Antibody Fv design against a Mesorhizobium CHAT domain-containing protein

The starting design is an antibody Fv that sits across a helix of a CHAT domain-containing protein from Mesorhizobium. All structures and outcomes here come from computational prediction, and none has been measured.

Target, possibly one domain of the full protein: MKTVHIIDCHYAKDYYHDKHEGPILQQLLKAFNIHSDYRITLDRKHFREAVVQANKAKCDVLHIAGHGNGDGIASSSGRGSLLWADFVEMFQGSDPAPKILVMSTCCGASSGLGRAFSRSTNRPKLIIGSSDARYFDDYVAAWALLYRRLNCKDIDIEAMQQVLAKICAVVHKSFRYLGWDDERERYVRYPSKRTRFDVVERE

Starting design: VH: QVQLQQSGAELARPGASVKLSCKASGYTFTISSFQWLKQRPGQGLEWIGAIFPILDFTKFTQKFKDKATLTADKSSTTAYMQLSSLASEDSAVYYCARELPKSGFAMYWGQGTTLTVSS VL: QAVVTQESALTTSPGETVTLTCRSSTGAVTKGNYANWVQEKPDHLFTGLIGGTSSRTPGVPARFSGSLIGDKAALIITGAQTEDEAIYFCALWYNAQYVFGGGTKLTVL

A model of the two together, with the target as the first chain:
Amino acid sequence: MKTVHIIDCHYAKDYYHDKHEGPILQQLLKAFNIHSDYRITLDRKHFREAVVQANKAKCDVLHIAGHGNGDGIASSSGRGSLLWADFVEMFQGSDPAPKILVMSTCCGASSGLGRAFSRSTNRPKLIIGSSDARYFDDYVAAWALLYRRLNCKDIDIEAMQQVLAKICAVVHKSFRYLGWDDERERYVRYPSKRTRFDVVERE
Amino acid sequence: QVQLQQSGAELARPGASVKLSCKASGYTFTISSFQWLKQRPGQGLEWIGAIFPILDFTKFTQKFKDKATLTADKSSTTAYMQLSSLASEDSAVYYCARELPKSGFAMYWGQGTTLTVSS
Amino acid sequence: QAVVTQESALTTSPGETVTLTCRSSTGAVTKGNYANWVQEKPDHLFTGLIGGTSSRTPGVPARFSGSLIGDKAALIITGAQTEDEAIYFCALWYNAQYVFGGGTKLTVL
């Protein structure tokens, strides 16, 4: 893996307490010999511009850090939530979406985001995040395990499933990735609902 | 103000070990990396390795991987370098330097620690 | 192993603009090499000037700037002053390590 673009949309005051993810992630990526580009966004307009620039740069991973919930991402300006449909719309253009989207936001790997991208022809192959709210330290630990394993040249889906299994065991069971399935034309969740011992529907 | 205070000069015999310290001030210890460098008299700068305290993760050049050990103590905001199996070629001034992402990874330098290895 | 090459010496005059360069044996210098410029003054006084190619360390005079020019990293001193007489080292990040150049002795006459 050669390049990671980090878009940070935390509230401005979070930066005074050294509890924002971006600088930590940049140190970690530099230590792993992975190039990173980091951008703080102040509102929806700047956030859209950052997404467009990440697509134009053809980065290997787009990493979104900020506050969120099951319906979307909180804006740095505090003017409501960016709903998943509005977020997905920002990827629509002539430049391809990054292959990997890391959602370092509460509930970032939700089925809602997967469904929103399913309606688009321009989508990531993998969406990685949690299904619930996690503490700052949980996200940092998860991404250290993820990026330590990622190959800058090639994405090995089986290796990614193994890394996710380690993240679930070591950090928290709520971490997920959504993988695009060309034959089914939808995202498939890993670990599956059966492996989480939740109520699941069988086909 | 960023300040790095390194430990005082050391005199050691061949075969011994020494532990050098680099005390940082400020709230940013955990998001910093600490670089260690060597300068022998009349020589340029030689990078030894780095420690990333948030991860307790270290990197070394091949030359120093068996010579140096890097540690960090978050409670005292101090980075350490231990040099083992000392020889005359280890006589040098050793620097620590701190990098922060906020400053675009510019280095903030300590004052250096002189190590003399003599029989 | 990468080799980082700098001019051995340069001479300038007060008020002139001087450019120091930093070349890599492995190819063109990019932002991914996190080019770092460090000033050494007498008695081993090291001051970090520039990191990440172009980011000036707080407190460093604005006459110091960093960039990429062609295939090289560059330190530009716009309006050199007599106190800028020093040795300037470049470091490039390769394979999760910094590689230092031999340093450039800048003389200001």
């Amino acid at each position: 893996m050669k390049t990671v673009h980090i878009i940070d949309c935390h509230y401005a005051k979070d930066y005074y307490h050294d509890k924002h993810e971006g600088p930590i992630l940049q140190q970690l990526l530099k230590a792993f010999n992975i190039h990173s580009d980091y951008r703080i966004t102040l509102d929806r307009k700047h956030f859209r511009e950052a997404v467009v620039q990440a697509n134009k740069a053809k980065c290997d991973v787009l990493h979104i850090a900020g506050h969120g919930n099951g319906d979307g991402i909180a804006s740095s300006s505090g003017r409501g939530s960016l709903l998943w449909a509005d977020f997905v719309e920002m990827f629509q253009g002539s430049d391809p979406a990054p292959k990997i989207l890391v959602m370092s936001t509460c509930c970032g790997a939700s089925s809602g985001l997967g469904r929103a991208f399913s309606r688009s022809t321009n989508r990531p192959k993998l969406i990685i995040g949690s299904s619930d709210a996690r503490y700052f330290d949980d996200y940092v630990a998860a991404w250290a395990l993820l990026y330590r394993r990622l190959n800058c040249k090639d994405i090995d889906i089986e290796a990614m499933q193994q890394v996710l299994a380690k993240i679930c065991a070591v950090v928290h069971k709520s971490f997920r990735y959504l993988g695009w399935d060309d034959e089914r034309e939808r995202y498939v969740r890993y670990p599956s609902k059966r492996t989480r011992f939740d109520v699941v529907e069988r086909e | 103000q960023v300040q790095l205070q390194q430990s005082g000069a050391e005199l050691a015999r061949p075969g011994a070990s020494v532990k050098l310290s680099c005390k940082a001030s400020g709230y940013t210890f955990t998001i910093s990396s600490f670089q260690w460098l060597k300068q022998r008299p009349g020589q340029g700068l030689e990078w030894i390795g780095a420690i990333f305290p948030i991860l307790d993760f270290t990197k070394f050049t091949q030359k120093f991987k068996d010579k140096a050990t890097l540690t960090a103590d978050k409670s005292s905001t101090t980075a350490y370098m231990q040099l083992s199996s000392l020889a005359s070629e280890d006589s040098a001034v050793y620097y620590c330097a701190r990098e922060l992402p906020k400053s675009g990874f510019a280095m903030y330098w300590g004052q250096g620690t002189t190590l003399t290895v003599s029989s | 192993q990468a080799v980082v090459t700098q001019e051995s010496a340069l001479t300038t005059s007060p008020g002139e603009t001087v450019t120091l360069t930093c070349r890599s044996s492995t190819g063109a210098v990019t932002k991914g090499n996190y080019a770092n410029w460090v000033q050494e003054k007498p008695d081993h006084l090291f001051t970090g000037l520039i990191g990440g190619t172009s980011s000036r360390t707080p407190g460093v005079p604005a006459r110091f700037s960093g960039s990429l020019i062609g295939d090289k990293a560059a330190l530009i001193i716009t309006g050199a002053q007599t106190e800028d007489e020093a040795i300037y080292f470049c470091a490039l990040w390769y394979n999760a390590q910094y590689v230092f150049g031999g340093g450039t002795k800048l003389t200001v006459l």

Numbering runs sequentially along each chain and follows no antibody scheme. Binder residues are marked heavy or light, and all others belong to the target.

The helix at the centre of the site includes target Pro23 through Phe32. In CDR-H2, heavy Ile54 rests on target Ile24, heavy Leu55 on Leu28, and heavy Phe52 and Phe57 on Ala31. In CDR-H3, heavy Pro101 and Phe105 lie along the helix, while heavy Glu99 forms a salt bridge with target Lys30. Light Tyr34, Trp93 and Tyr98 gather around the same lysine, and light Lys31 reaches target His35 on a nearby strand.

1. Light Y94I/A96L likely disfavors complex formation, and strongly. Both swaps are in CDR-L3. Light Tyr94 only grazes target Asn33, and isoleucine makes no lasting contact. Light Ala96 has a backbone hydrogen bond to Asn33, whereas leucine leans on target Phe32 and Asn33 without it. Heavy Ile31 also loses its backbone bond to target Gln27. The added hydrophobic contact may not repay the lost bonds, though neither swap is tested alone. The starting design is kept.

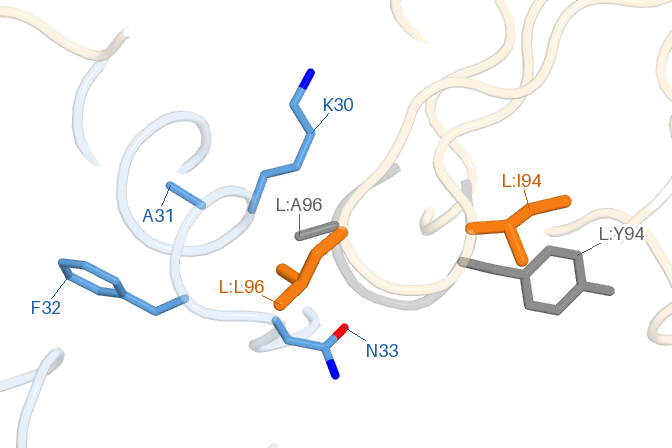
Light Y94I/A96L near target Phe32 and Asn33, with old side chains gray, new ones orange and target residues blue, as in all close-ups. Each close-up shows one of several predicted models, with close polar atoms joined by dashes; the description keeps to bonds found in a majority of the models.

2. With heavy E99Q, binding is expected to fall far below that of the starting design. Heavy Glu99, in CDR-H3, pairs with target Lys30 and makes a backbone hydrogen bond involving Gln27. The glutamine variant cannot be placed reliably on the target. Glutamine has nearly the same shape as glutamate but no charge, so the charge pairing is probably what matters. The glutamate stays.

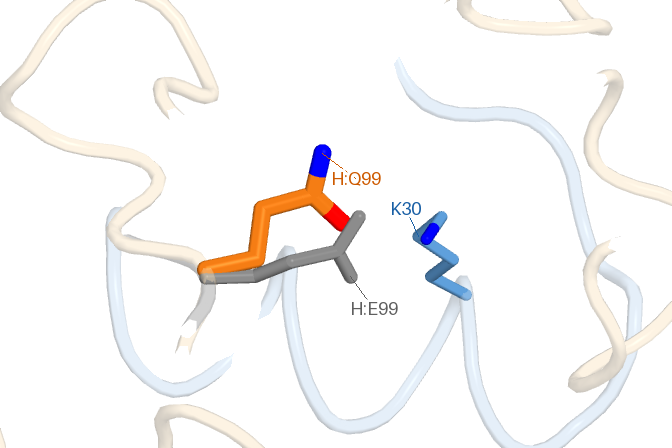
Heavy E99Q beside target Lys30, with the variant overlaid on the earlier pose.

3. Heavy Y27H/S32A with light Y34V is flagged for a possible affinity loss against the starting design. In CDR-H1, heavy position 27 goes from no stable contact to brushing target Asp18, and heavy position 32 skims Gln27 either way. In CDR-L1, light Tyr34 lies against target Lys30, which the shorter valine hardly reaches, although light Tyr98 now presses on it. Losing an aromatic face against the lysine's long side chain is a plausible cause, but the heavy swaps may contribute. None is kept.

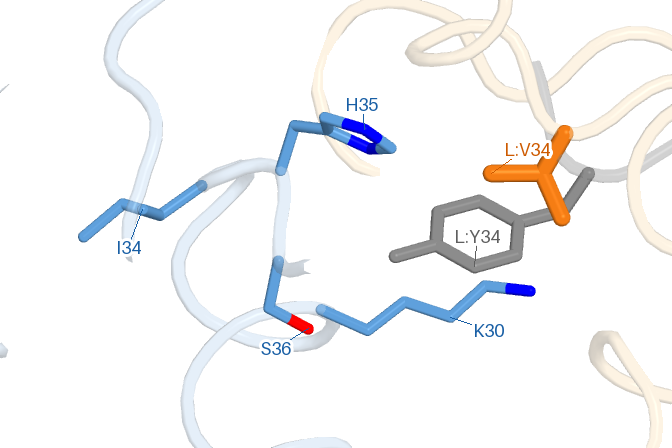
Light Y34V near target Lys30, Ile34, His35 and Ser36.

4. After heavy F52V with light G32L/Y98E, the binder is predicted to hold the target far more loosely than the starting design does. Beforehand, heavy Phe52 in CDR-H2 covers target Ala31, light Gly32 in CDR-L1 grazes His35, and light Tyr98 in CDR-L3 hydrogen-bonds to Lys30. Afterwards, no dependable binding arrangement emerges. Glutamate might seem a good partner for a lysine, but it would bring a second negative charge close to heavy Glu99 in a variant that also loses two rings. The cause cannot be isolated, and all three swaps are dropped.

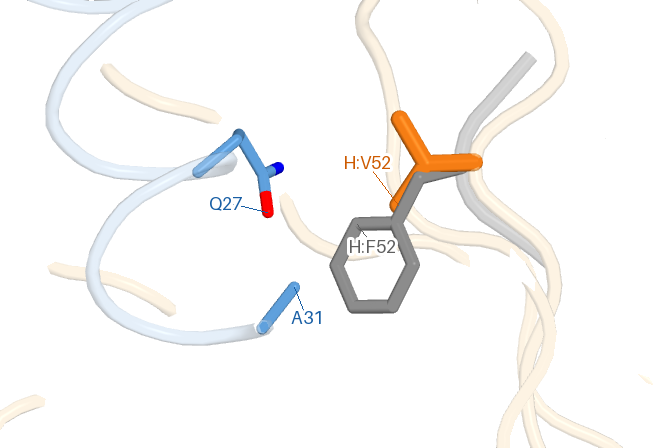
Heavy F52V near target Gln27 and Ala31, with the variant overlaid on the earlier pose.

5. Heavy F57L/P101A likely leaves complex formation about unchanged. Heavy position 57, in CDR-H2, moves its contact from target Ala31 to Phe32. In CDR-H3, heavy Ala101 keeps the proline's contacts with target Pro23 and Gln27, gives up Gln26 and adds a backbone hydrogen bond to Gln27. Heavy Ile54 shifts from target Ile24 to Leu28, heavy Leu55 reaches Phe32, and heavy Lys102 finds a salt bridge with Asp18. Both swaps stay nonpolar, and the gains and losses appear to cancel. The starting design remains the best design so far.

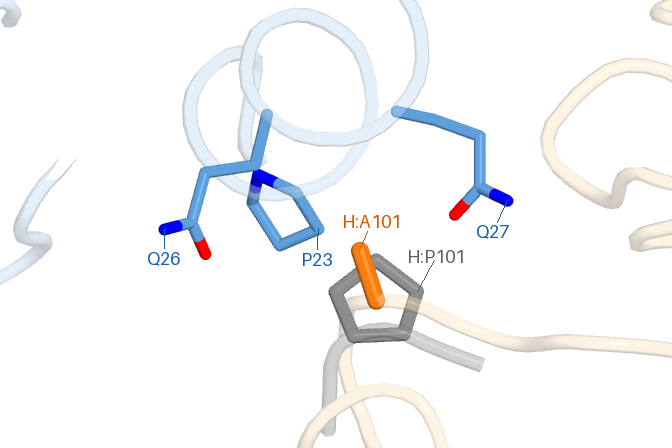
Heavy P101A against target Pro23, Gln26 and Gln27.

6. With heavy S33G/K102Y, binding is expected to increase relative to the starting design. Heavy position 33, in CDR-H1, only skims target Gln27 before and after. In CDR-H3, heavy Lys102 has no settled partner, whereas tyrosine lies against target His20, Pro23 and Ile24 and hydrogen-bonds to the His20 backbone. A ring with a polar tip suits this junction of loop and helix, so the tyrosine is the likelier contributor, though it is not tested alone. The pose shifts, bringing heavy Leu55 onto target Phe32 and heavy Pro101 onto Ile24. Heavy Ile54 leaves Ile24, and heavy Ile31 and light Ala96 lose their backbone bonds. Both swaps are carried forward.

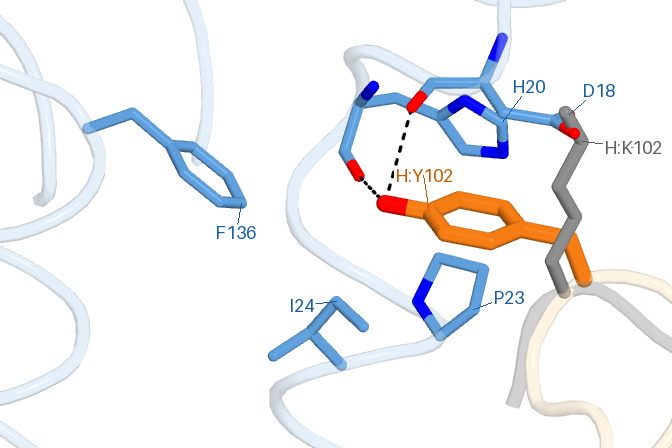
Heavy K102Y among target Asp18, His20, Pro23, Ile24 and Phe136, with the old binder overlaid on the new pose.

7. Heavy F57Y/E99S/F105Y is flagged for a possible large affinity loss against the best design so far. In that design, heavy Phe57 touches target Ala31, Phe32 and Arg148, heavy Phe105 lies on Gln26, Gln27 and Lys30, and heavy Glu99 bonds to Gln27 and Lys30. The variant has no trustworthy pose. Serine is too short and uncharged to replace the salt bridge, which could be explanation enough given variant 2. Little can therefore be inferred about the two added hydroxyls. The swaps are discarded.

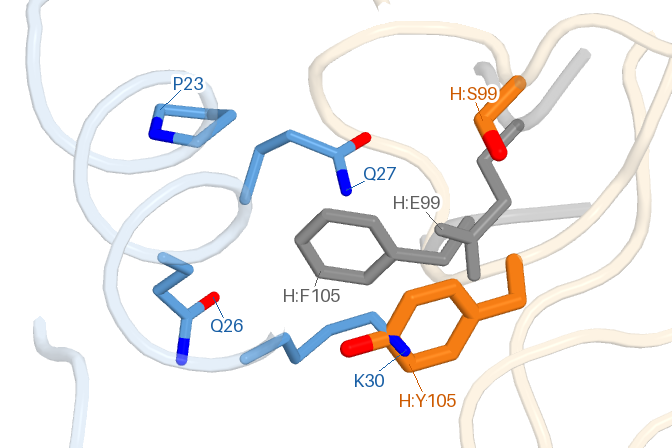
Heavy E99S/F105Y near target Gln26, Gln27 and Lys30, with the variant overlaid on the earlier pose.

8. After heavy P101W/Y102L, the modelled hold on the target is far looser than in the best design so far. Heavy Pro101 had fitted against target Pro23, Ile24 and Gln27, with heavy Tyr102 next to it at His20. The new complex is too uncertain to read contacts from. Tryptophan may be too bulky so close to the helix, and leucine offers neither the tyrosine's ring nor its hydroxyl. Either could be responsible, and neither is kept.

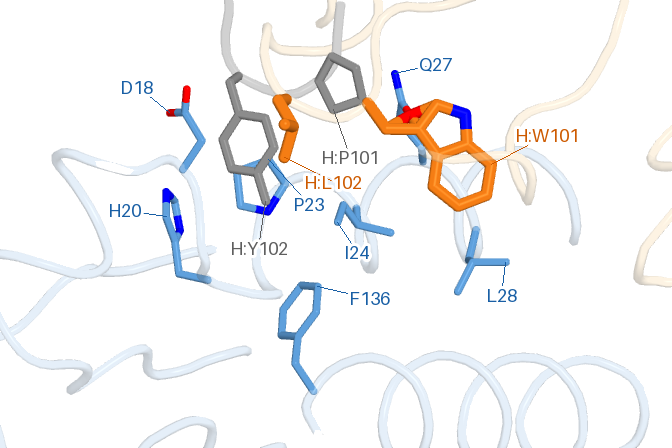
Heavy P101W/Y102L near target His20, Pro23, Ile24 and Gln27.

9. Heavy F52Y likely favors complex formation over the best design so far. The CDR-H2 ring keeps its contact with target Ala31 and now also meets Gln27. Heavy Ile31 and Gly33 gain backbone hydrogen bonds to Gln27, and heavy Ile54 settles on Leu28. Because this is a single swap, the gain can be assigned to it. The hydroxyl makes no identified hydrogen bond of its own, so it may work by seating the neighboring loops better around the polar glutamine. Heavy Tyr52 is carried forward.

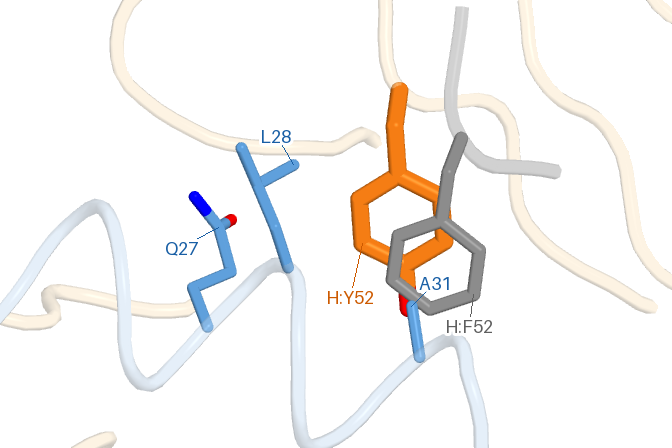
Heavy F52Y beside target Gln27, Leu28 and Ala31.

10. With heavy G33S/L55V and light G32N, binding is expected to rise above that of the best design so far. Light Gly32 has no stable contact, but asparagine rests on target His35 and hydrogen-bonds to the Ser36 backbone. A short amide is well suited to the exposed backbone of a strand. Heavy Val55 keeps target Leu28 but gives up the leucine's contacts with Phe32, Ala141 and Leu145. Restoring heavy Ser33 removes that position's backbone bond to Gln27. Heavy Ile31 loses its bond too, and heavy Pro101 leaves target Ile24. Since the heavy chain sheds contacts, light Asn32 is the most plausible source of the gain, but it is not isolated. All three swaps are carried forward.

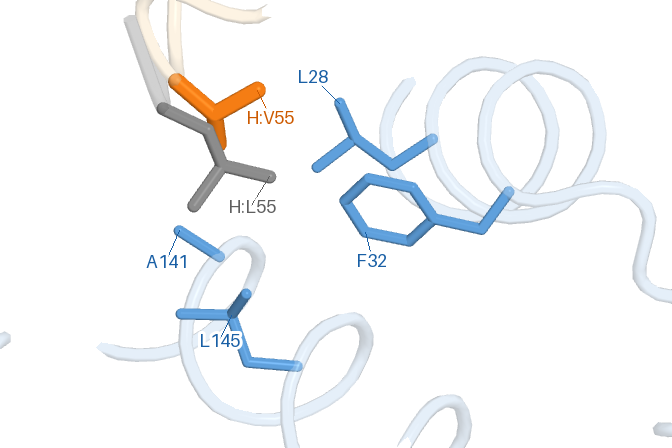
Heavy L55V near target Leu28, Phe32, Ala141 and Leu145.

11. Light Y34D/W93T is flagged for a possible large affinity loss against the best design so far. Light Tyr34 and Trp93, in CDR-L1 and CDR-L3, both press on target Lys30, and the tryptophan also hydrogen-bonds to its backbone. The variant sits in a different pose, with light Asp34 forming salt bridges to target Arg44 and Arg48 and light Thr93 touching Lys45. Removing both rings probably dismantles the pocket for Lys30, and the new charge pairs do not compensate. Both aromatics stay.

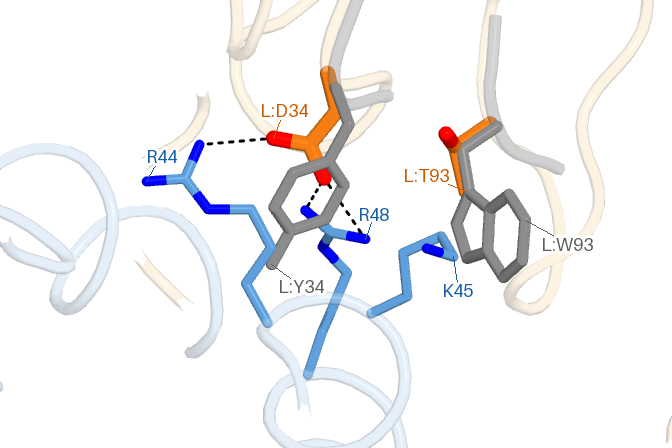
Light Y34D/W93T near target Arg44, Lys45 and Arg48, with the old binder overlaid on the new pose.

12. After heavy P101Q, the binder is predicted to grip the target much more loosely than the best design so far does. Proline contacts target Pro23 and Gln27, while glutamine keeps only Pro23. Heavy Tyr102 also loses target Ile24, and a new hydrogen bond from heavy Glu99 to Gln27 does not make up the difference. Taken with the alanine and tryptophan variants, this suggests that the position needs a compact side chain. The proline stays.

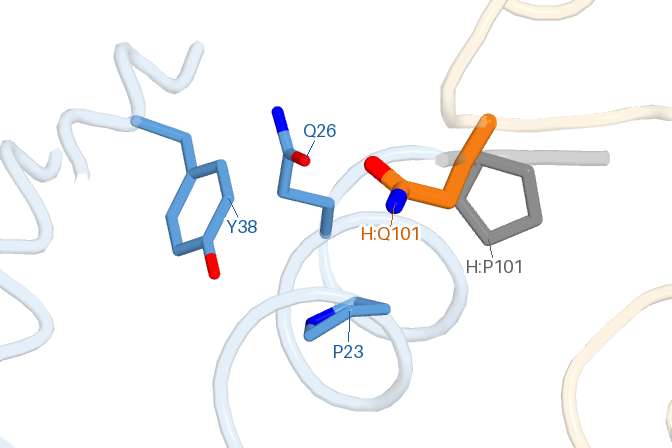
Heavy P101Q near target Pro23, Gln26 and Tyr38, with the old binder overlaid on the new pose.

13. Heavy E99H likely disfavors complex formation by a wide margin. Histidine leans on target Gln27, and the salt bridge to Lys30 is gone. Heavy Tyr52, Val55 and Pro101 lose contact with target Gln27, Leu28 and Pro23, respectively. New contacts appear, including hydrogen bonds from the heavy Leu100 backbone to Gln27 and from light Asn32 to His35. As with glutamine and serine, the missing negative charge is the simplest explanation. The swap is dropped.

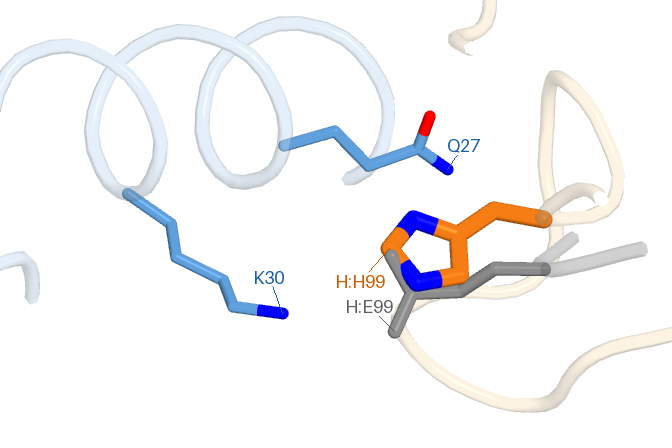
Heavy E99H beside target Gln27 and Lys30.

14. With heavy Y52Q/Y102F and light A96Q, binding is expected to drop far below that of the best design so far. There, heavy Tyr52 covers target Gln27 and Ala31, and heavy Tyr102 hydrogen-bonds to the backbones of both Asp18 and His20. Light Ala96 just brushes target Lys30, Ala31 and Asn33. The variant finds no convincing placement. It removes a ring at heavy position 52 and a hydroxyl at heavy position 102 while enlarging the light residue, so the effects cannot be separated. None is kept.

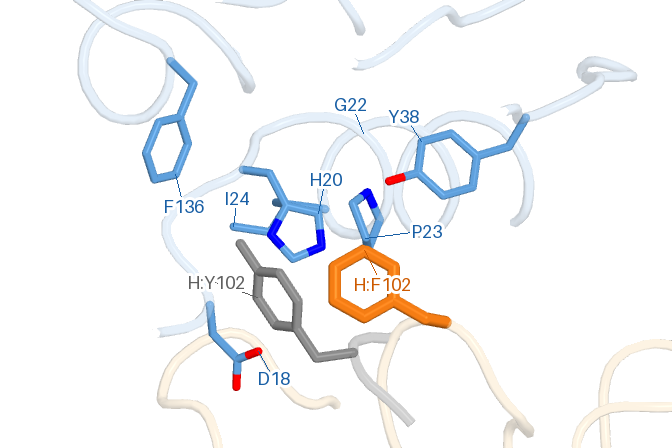
Heavy Y102F near target Asp18, His20, Pro23 and Ile24, with the variant overlaid on the earlier pose.

15. Heavy Y102E with light Y98H is flagged for a possible large affinity loss against the best design so far. The original tyrosines bond to the target's Asp18 and His20 backbones and to Lys30, respectively, and without them the pose is unresolved. Glutamate has no ring to lay on target Pro23 and Ile24 and may be repelled by Asp18. The shorter histidine may fall short of Lys30. Either could explain the result, and both tyrosines stay.

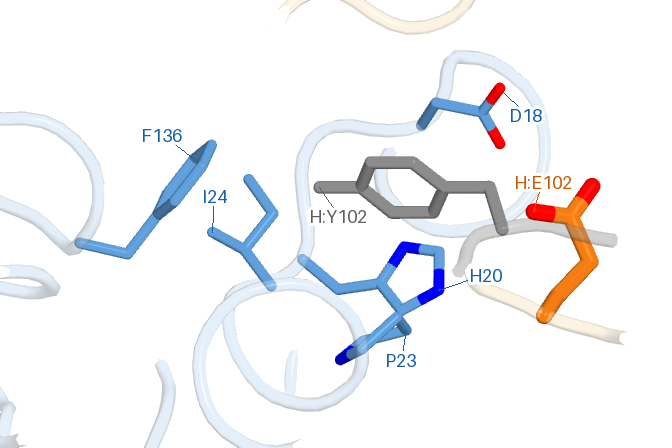
Heavy Y102E near target Asp18, His20, Pro23 and Ile24, with the variant overlaid on the earlier pose.

16. After heavy I31S/Y102H, the predicted hold on the target is looser than in the best design so far. Heavy Ile31, in CDR-H1, rests on target Ile24, which serine only grazes. Heavy His102 touches target Pro23 and Tyr38 but loses both of the tyrosine's backbone bonds. Heavy Thr28 and Ser33 gain hydrogen bonds to target Asp18 and Gln27. However, heavy Phe57 leaves Ala31, heavy Pro101 leaves Gln27, and light Asn32 loses its bond to Ser36. The smaller side chains seem to fill this end of the site less well, though their shares are unknown. Neither is kept.

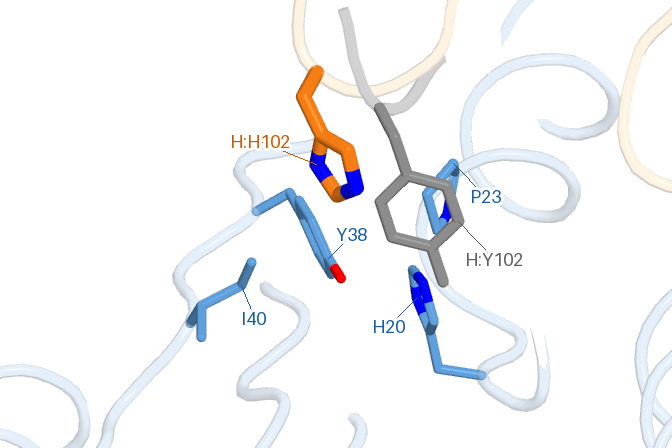
Heavy Y102H near target His20, Pro23, Tyr38 and Ile40, with the old binder overlaid on the new pose.

The best design overall is variant 10, which differs from the start by heavy F52Y/L55V/K102Y and light G32N. It is predicted to bind far better than the starting design, and its interface is modelled with confidence.

Final design: VH: QVQLQQSGAELARPGASVKLSCKASGYTFTISSFQWLKQRPGQGLEWIGAIYPIVDFTKFTQKFKDKATLTADKSSTTAYMQLSSLASEDSAVYYCARELPYSGFAMYWGQGTTLTVSS VL: QAVVTQESALTTSPGETVTLTCRSSTGAVTKNNYANWVQEKPDHLFTGLIGGTSSRTPGVPARFSGSLIGDKAALIITGAQTEDEAIYFCALWYNAQYVFGGGTKLTVL

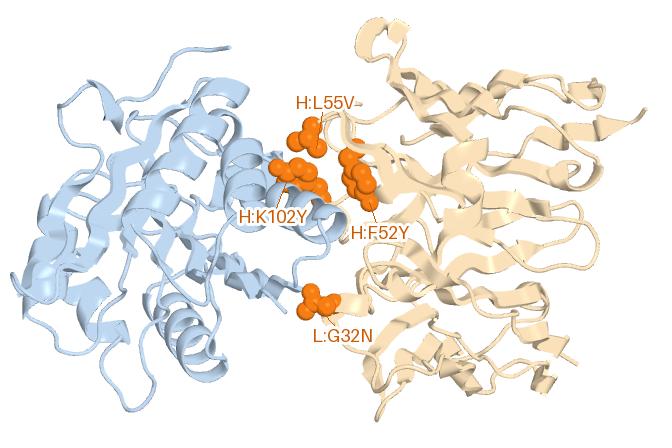
The final complex, with the target pale blue, the binder pale orange and side chains that differ from the start as orange spheres.

The predictions favor a binder that surrounds target Lys30 with a negative charge at heavy Glu99 and aromatic side chains at heavy Phe105 and light Tyr34, Trp93 and Tyr98. Along the helix, they favor tyrosine at heavy position 52 over target Gln27 and Ala31, a compact residue at heavy position 101, and nonpolar side chains at heavy positions 31, 54, 55 and 57. At the edges, they favor side chains that can bond to exposed target backbone: heavy Tyr102 at Asp18 and His20, and probably light Asn32 at Ser36.

The clearest things to avoid are removing the charge at heavy position 99 and putting a long side chain at heavy position 101. Variants that replace heavy Tyr102 or the light-chain aromatics around Lys30 also have weaker predicted binding, although each carries more than one swap.